# Substitutions in a minibinder against a WG repeat-containing protein

The target is a WG repeat-containing protein from Flavobacteriaceae, possibly a single domain of it. The binding site spans strands, loops and a short helical stretch, and is rich in aromatic and acidic side chains. All structures and binding outcomes here are computed predictions, not measurements.

Target sequence: MMNTNKQEKYDEITDFHKGFACVRQGDKWGYINEKGTLITPIKYDFVYDFFQGVAMVRIGAQYGLIDTSGKEITPVKYDLIDDNDFYNHRPAAALLNGKWGFINEKGEEVIPFIYEDTTYFHKDYVAVKKDGKWGFINQKGEQIIPFLYDDASYFTEGLALVKKGDKYGYINDKNETVFPFIYDDGALFENGKAWVQIGDKQFEISR

The 73-residue starting binder, and first lead: MSRENQMPAAPGERNVRFRVEPTDPQRANVYVRRGDRLYVFDVELEAYRELFVSGELTVAALEKVSDSVTELN

Computed backbone of the complex, before any changes:
Amino acid sequence: MMNTNKQEKYDEITDFHKGFACVRQGDKWGYINEKGTLITPIKYDFVYDFFQGVAMVRIGAQYGLIDTSGKEITPVKYDLIDDNDFYNHRPAAALLNGKWGFINEKGEEVIPFIYEDTTYFHKDYVAVKKDGKWGFINQKGEQIIPFLYDDASYFTEGLALVKKGDKYGYINDKNETVFPFIYDDGALFENGKAWVQIGDKQFEISR
Amino acid sequence: MSRENQMPAAPGERNVRFRVEPTDPQRANVYVRRGDRLYVFDVELEAYRELFVSGELTVAALEKVSDSVTELN
Repeated sequence: MMNTNKQEKYDEITDFHKGFACVRQGDKWGYINEKGTLITPIKYDFVYDFFQGVAMVRIGAQYGLIDTSGKEITPVKYDLIDDNDFYNHRPAAALLNGKWGFINEKGEEVIPFIYEDTTYFHKDYVAVKKDGKWGFINQKGEQIIPFLYDDASYFTEGLALVKKGDKYGYINDKNETVFPFIYDDGALFENGKAWVQIGDKQFEISR
Repeated sequence: MSRENQMPAAPGERNVRFRVEPTDPQRANVYVRRGDRLYVFDVELEAYRELFVSGELTVAALEKVSDSVTELN
């Protein structure tokens, strides 16, 4: 930790993590490197610590992303960005004008902002909602599962919990029903098993 | 399942959802909804991110890295 107790010209300096610290002057934030050099202007209303080479920044109610050189790799224009997906090298969900889409680590909008809702990527697939129904797309935005379901989860161990009407069932990535639509609720598969519920009874199913 | 009502924390915790709200550049409040109750965990942002990346984000794991837990409802 380099000179954290030496406040020369900033109102606040965070601890250094992975070569960078956040600094505040007045009500604005920026970043410095270990040499004390600003890598960004002090202009952001809020900043997040770097994690795996990317940091999220905010101006007003809008978010953007920067790299370790201080370059804005997206404009500061998104209503939400979920940067956690980048840490697994997947497109990150972002919200713009009431619609969800996905951006990559280079700041490109790789999946159009047309979805009412989304889940998280789990490996290759993400559930998205359009016209009131859930389906699944891949990392390129190509449809894997048609928009047929009233609720959707994640593919784990080749199966996804989905809802048709008021009951859940499990489908594979070819949209084939593997466990019928008879459950009031269910969990994701883990180690070949999933908890399900019918009425008051909760029990385990095995594949 | 809405992004704000993210994946279940663990098998058996299927009605648990997480939402993260950073409070400063290196800390966050993690909101955990369990049924109609809402809990807030005060954590280091990096500790939360490491649990997320490792696939080990559970209520129990979050509690172990938290400085405090407050029930809001």

Each step modifies the binder that is the current lead and is compared with it.

## 1. p.Glu4Trp

The p.Glu4Trp variant is predicted to bind more avidly than the current lead, and replaces it. Neither side chain touches the target steadily, so the effect seems indirect. The pose shifts, bringing binder Asn5 against target Tyr120 and binder Gln6 against target Ser153.

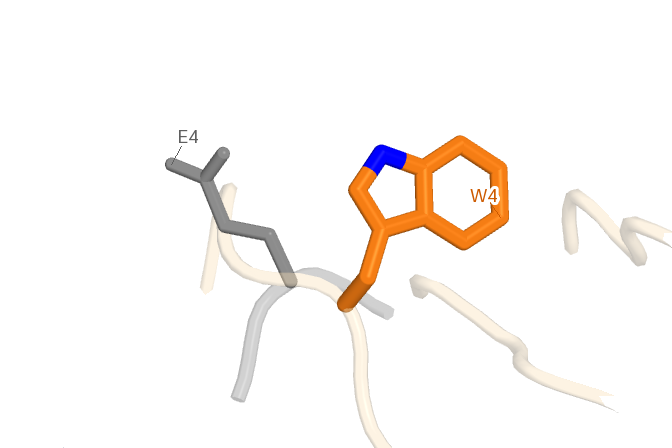
p.Glu4Trp, with the old side chain gray and the new one orange; target residues, blue in close-ups, are too distant to appear. These views use one predicted model apiece and draw its polar contacts as dashes; some don't hold up in repeat predictions, and the text doesn't count them.

## 2. p.Arg3Ala, p.Glu13Arg, p.Arg49Asn

Checked in silico, this trio looks like a major downgrade, with no reliable pose. In the lead, binder Arg3 and Arg49 form salt bridges with target Asp82 and Asp83, respectively, while Glu13 is peripheral. Removing both arginines from an acidic surface is a plausible cause.

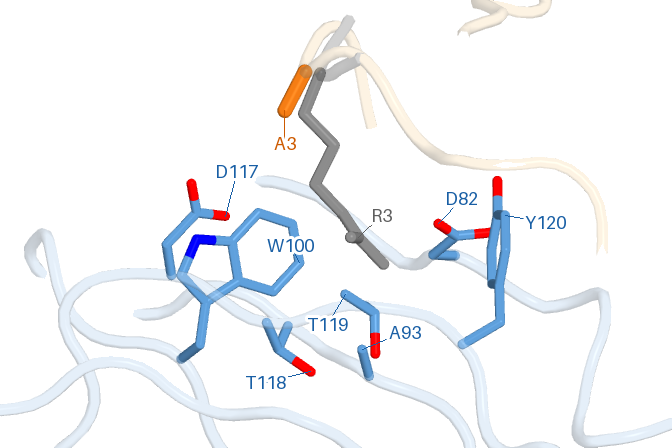
p.Arg3Ala overlaid on the earlier pose, near target Asp82, Trp100 and Thr118.

## 3. p.Pro25Ala

Binding-wise, p.Pro25Ala is predicted to be severely impaired, and no dependable complex emerges. The loop proline rests against target Thr14, Cys22, Trp29, Phe46 and Val47, and its backbone hydrogen-bonds to that of target Asp49. Alanine is probably too small to fill this largely hydrophobic patch.

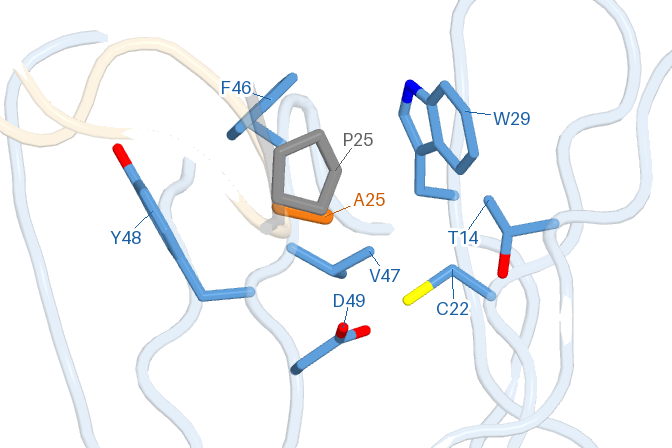
p.Pro25Ala beside target Cys22, Trp29, Phe46 and Val47.

## 4. p.Ser2Arg, p.Gln6Arg, p.Arg14Val

This variant is predicted to bind more avidly than the current lead, and all three substitutions are kept. In the binder's N-terminal loop, Arg2 gains a hydrogen bond to the backbone of target Ile81. Arg6 adds a salt bridge to target Asp185 and hydrogen bonds to Tyr168 and Gly186. Val14 gives up arginine's hydrogen bond to target Gln197 but nestles against Trp195, Val196 and their neighbors. Any of the three could contribute.

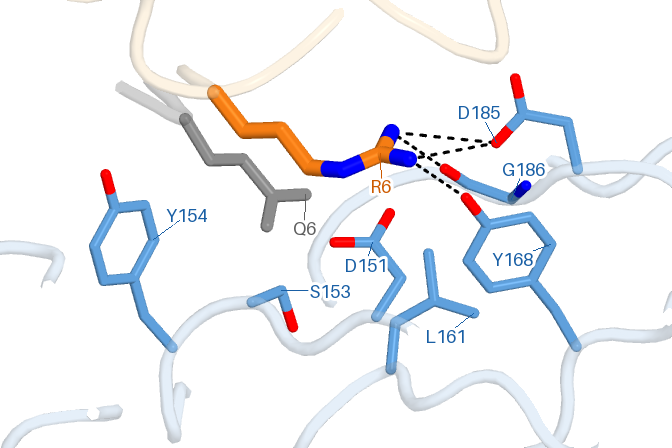
p.Gln6Arg among target Tyr154, Tyr168, Asp185 and Gly186.

## 5. p.Val14His, p.Arg49Trp, p.Val53Ser

In silico, this combination looks like a steep downgrade and cannot be placed reliably. It disturbs binder Val14's fit against target Trp195, removes the charge that pairs with target Asp83, and puts a polar serine where valine met target Tyr87. The effects cannot be separated.

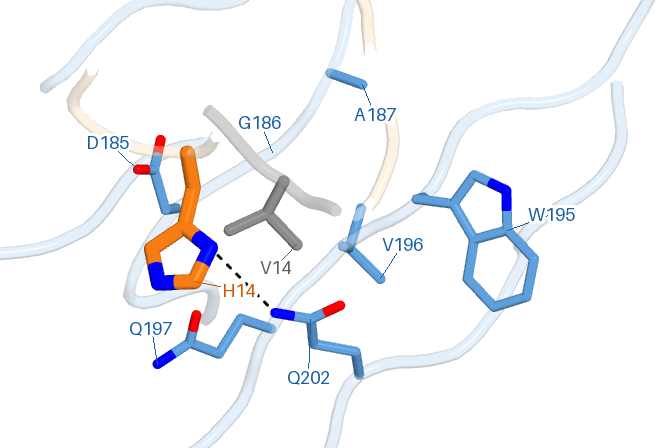
p.Val14His near target Asp185, Trp195 and Gln197.

## 6. p.Arg3Asn, p.Glu46Gln, p.Arg49Met

Predicted binding is greatly impaired for this set, with no trustworthy pose. The lead's Arg3 lies against target Trp100, while Glu46 and Arg49, on its first helix, pair with target Lys18 and Asp83. Neutral replacements cannot form those salt bridges, which may explain the loss.

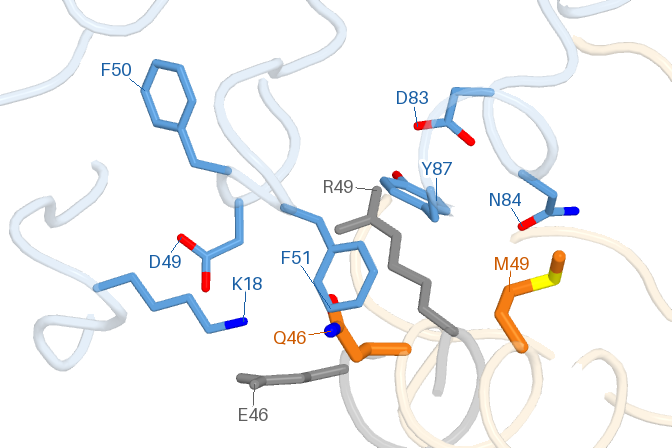
p.Arg49Met and p.Glu46Gln overlaid on the earlier pose, near target Lys18, Phe51 and Asp83.

## 7. p.Arg2Tyr, p.Pro25Ile, p.Phe52Ile

This variant is expected to bind about as well as the current lead, which stays. Binder Ile25 preserves proline's contacts and also touches target Tyr48 and Asp49, suggesting that a compact, branched side chain fits. Tyr2 trades a hydrogen bond for contact with target Leu80. Ile52 loses target Tyr120 but hydrogen-bonds through its backbone to Asn88.

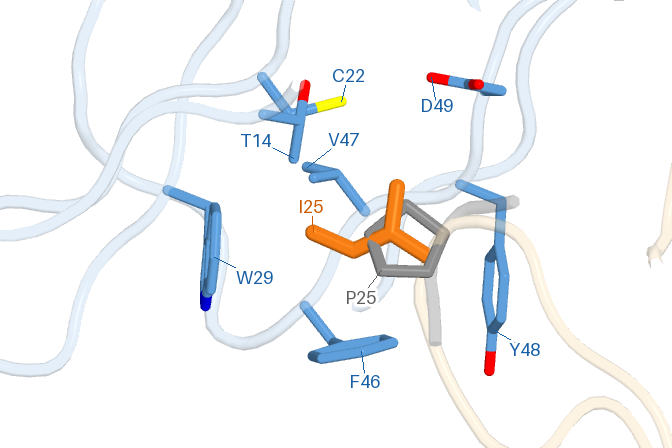
p.Pro25Ile against target Trp29, Phe46, Val47 and Tyr48.

## 8. p.Gly12Leu, p.Asp24Leu, p.Pro25Leu

Modelled together, these leucines look like a large downgrade, leaving the pose unresolved. Binder Gly12 and Asp24 only graze the target. Leucine may fit the patch around target Trp29 less well than proline or isoleucine, although the other two substitutions could distort the binder's backbone.

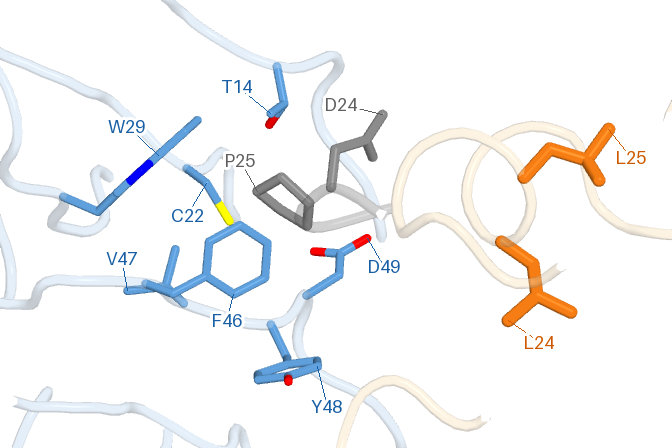
p.Pro25Leu and p.Asp24Leu overlaid on the earlier pose, near target Trp29 and Phe46.

## 9. p.Gly12Tyr, p.Thr23Ser, p.Pro25Tyr

For binding, this trio is predicted to be badly impaired, again without a credible pose. Binder Thr23 merely brushes target Phe46. Tyrosine may be too bulky for the proline's niche, but the flexible Gly12 is also lost, as in step 8.

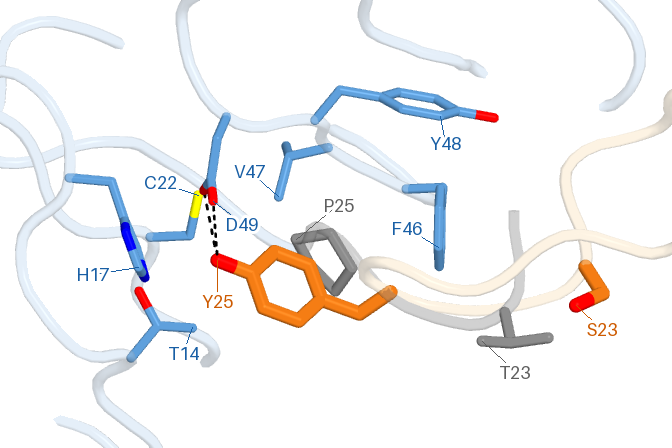
p.Pro25Tyr and p.Thr23Ser near target Thr14, Cys22 and Phe46.

## 10. p.Tyr39Leu

The p.Tyr39Leu variant is predicted to bind far less avidly than the current lead, and yields no convincing complex. Tyr39, in the binder's third strand, has no stable target contact, so the interface offers no explanation. It may support the fold.

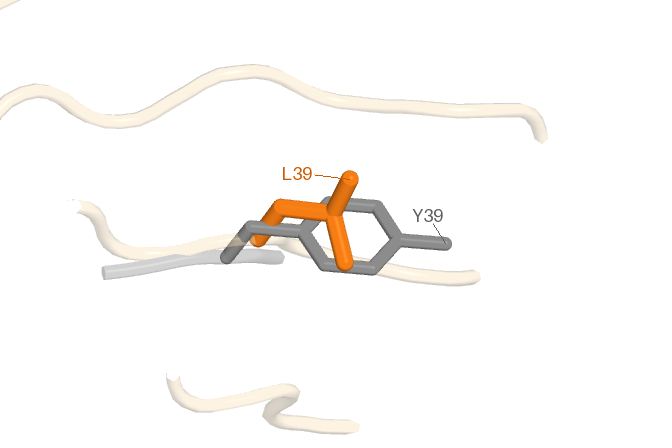
p.Tyr39Leu overlaid on the earlier pose, with no target residue in range.

## 11. p.Val53Ala

Checked in silico, p.Val53Ala looks like a wash and is not adopted. The smaller side chain on the first helix retains contact with target Tyr87 and loses Asn88, so valine's extra bulk appears dispensable.

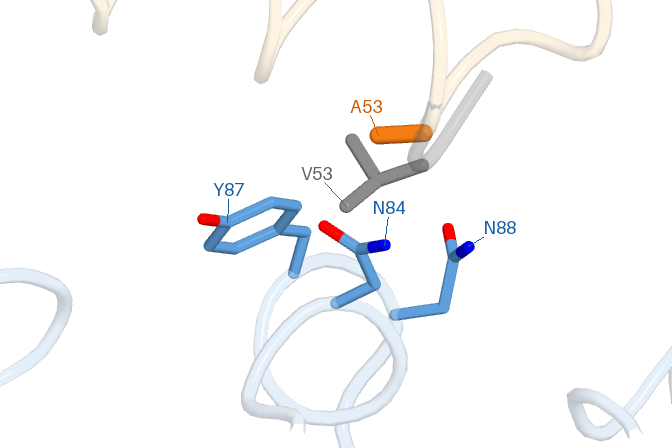
p.Val53Ala beside target Asn84, Tyr87 and Asn88.

## 12. p.Asp42Glu, p.Val53Ala, p.Ala61Lys

Binding-wise, this variant is predicted to be improved, and it becomes the lead. Binder Ala53 again touches target Tyr87, now joined by binder Tyr48, while Arg49 loses its salt bridge to target Asp83. Since p.Val53Ala alone is neutral, the gain presumably involves Glu42 or Lys61, although neither contacts the target steadily.

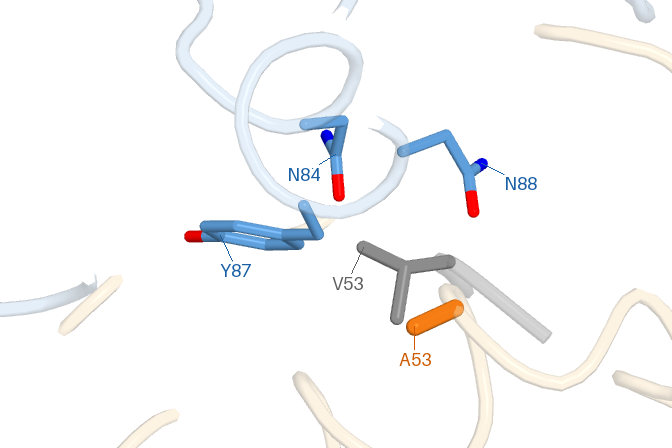
p.Val53Ala in the triple variant, near target Tyr87 and Asn88.

## 13. p.Arg49Leu

The p.Arg49Leu variant is expected to bind much less avidly than the current lead. Arginine lies against target Phe51 and Tyr87 and hydrogen-bonds to Tyr87 and the Asp49 backbone. Leucine keeps only the Tyr87 packing, and the pose shifts. Hydrophobic contact alone seems insufficient here.

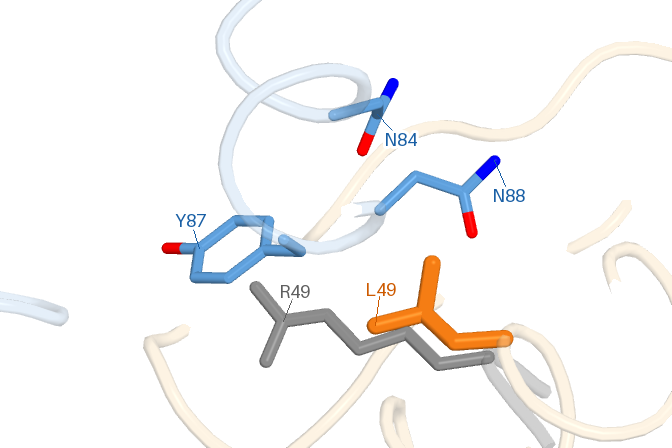
p.Arg49Leu near target Asn84, Tyr87 and Asn88, with the old binder overlaid on the new pose.

## 14. p.Ser54Arg

In silico, p.Ser54Arg looks like an upgrade, and it is carried forward. Neither residue at this helical position has a lasting target contact. Elsewhere, binder Arg2 takes over from Arg3 at target Asp82 and Trp100. Added positive charge may suit the acidic target, but local contacts do not explain the gain.

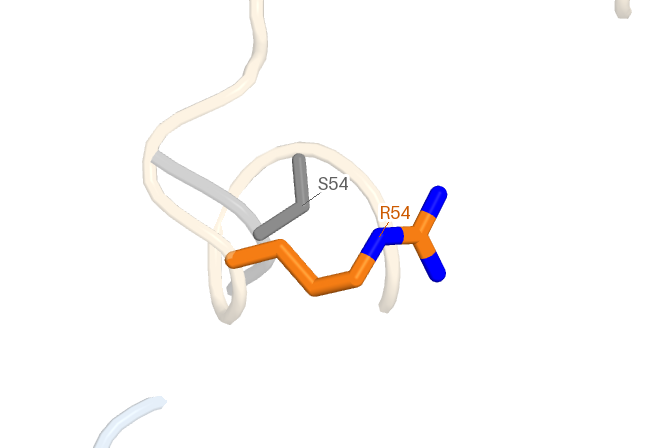
p.Ser54Arg, with no target residue near enough to draw.

## 15. p.Arg6Pro, p.Pro25Ala, p.Tyr48Phe

Computed binding is sharply impaired for this combination. Binder Pro6 rests on target Tyr154 and Leu188 but lacks the salt bridge to Asp185. Ala25 scarcely reaches its patch, and Phe48 lacks the hydroxyl that presumably supplied the hydrogen bond to target Asn84. Given step 3, p.Pro25Ala alone could account for the decline.

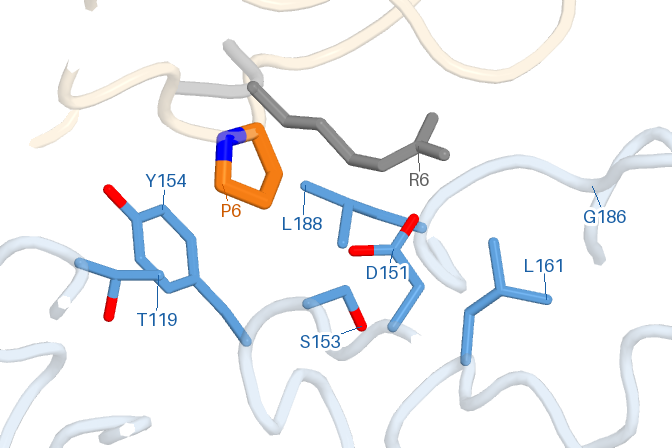
p.Arg6Pro near target Ser153, Tyr154 and Leu188.

## 16. p.Arg49Leu

On this newer background, p.Arg49Leu is predicted to bind far less avidly than the current lead. Arginine's hydrogen bonds, Phe51 packing and restored Asp83 salt bridge all disappear, leaving a glancing contact with target Tyr87. This again points to a need for a long, charged hydrogen-bond donor.

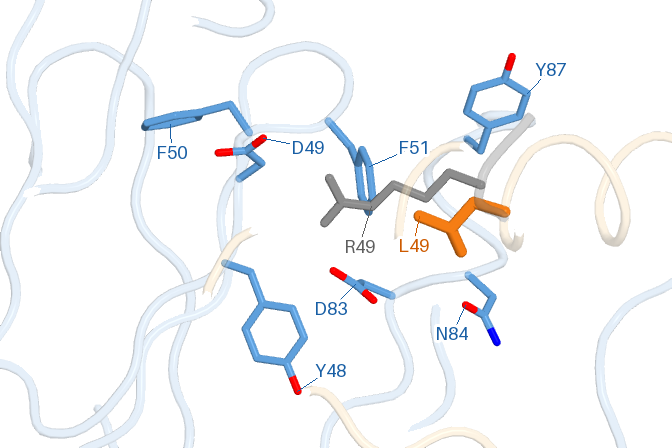
p.Arg49Leu among target Asp49, Phe51, Asp83 and Tyr87.

## 17. p.Tyr48Ile, p.Arg49Glu, p.Phe52Trp

Checked in silico, this trio looks like a severe downgrade, with no reliable placement. All three binder positions normally contact target Tyr87. Glu49 would probably be repelled by target Asp83, though losing the tyrosine or enlarging the phenylalanine may also matter.

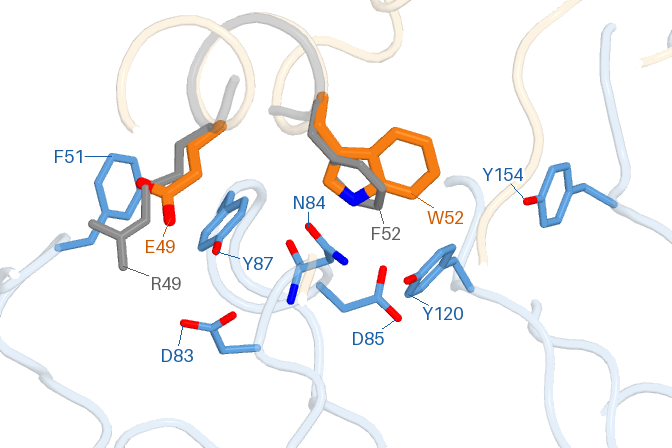
p.Arg49Glu and p.Phe52Trp overlaid on the earlier pose, near target Asp83, Tyr87 and Tyr120.

## Final design and the target's preferences

The best design is the step 14 variant, carrying p.Ser2Arg, p.Glu4Trp, p.Gln6Arg, p.Arg14Val, p.Asp42Glu, p.Val53Ala, p.Ser54Arg and p.Ala61Lys. It is predicted to bind far better than the start, with a confidently modelled interface.

Final sequence: MRRWNRMPAAPGEVNVRFRVEPTDPQRANVYVRRGDRLYVFEVELEAYRELFARGELTVAKLEKVSDSVTELN

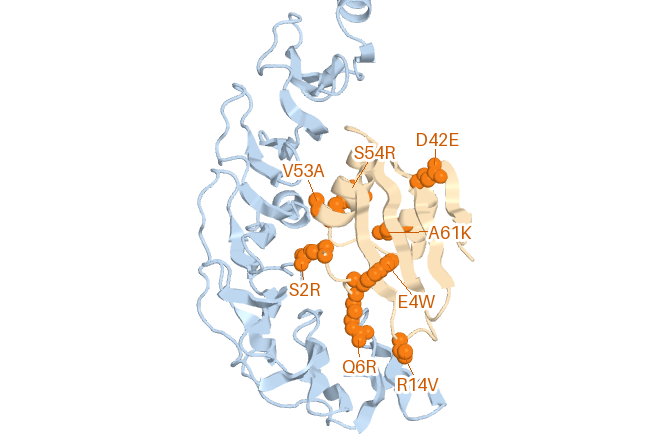
The final complex, with the target pale blue, the binder pale orange and substituted side chains as orange spheres.

The predictions favor two binder anchors. Position 25 suits proline, or apparently isoleucine, against target Trp29, Phe46 and Val47. Position 49 suits arginine, which combines packing on target Phe51 and Tyr87 with polar bonds to Asp49, Asp83 and Tyr87.

In the favored model, binder arginines 2, 3 and 6 meet target Asp82, Asp117, Asp151 and Asp185, and Val14 lies against target Trp195. Binder Tyr48 and Phe52 cover target Asn84 and Tyr87, and alanine suffices at position 53. Apart from that alanine, none of these is tested individually. Trp4 and Arg54 are each favored without steady target contact.

The predictions argue against replacing binder Arg49, shrinking Pro25 to alanine or exchanging Tyr39 for leucine. Leucine or tyrosine at position 25 and replacement of Gly12 are also suspect, though tested only in combination.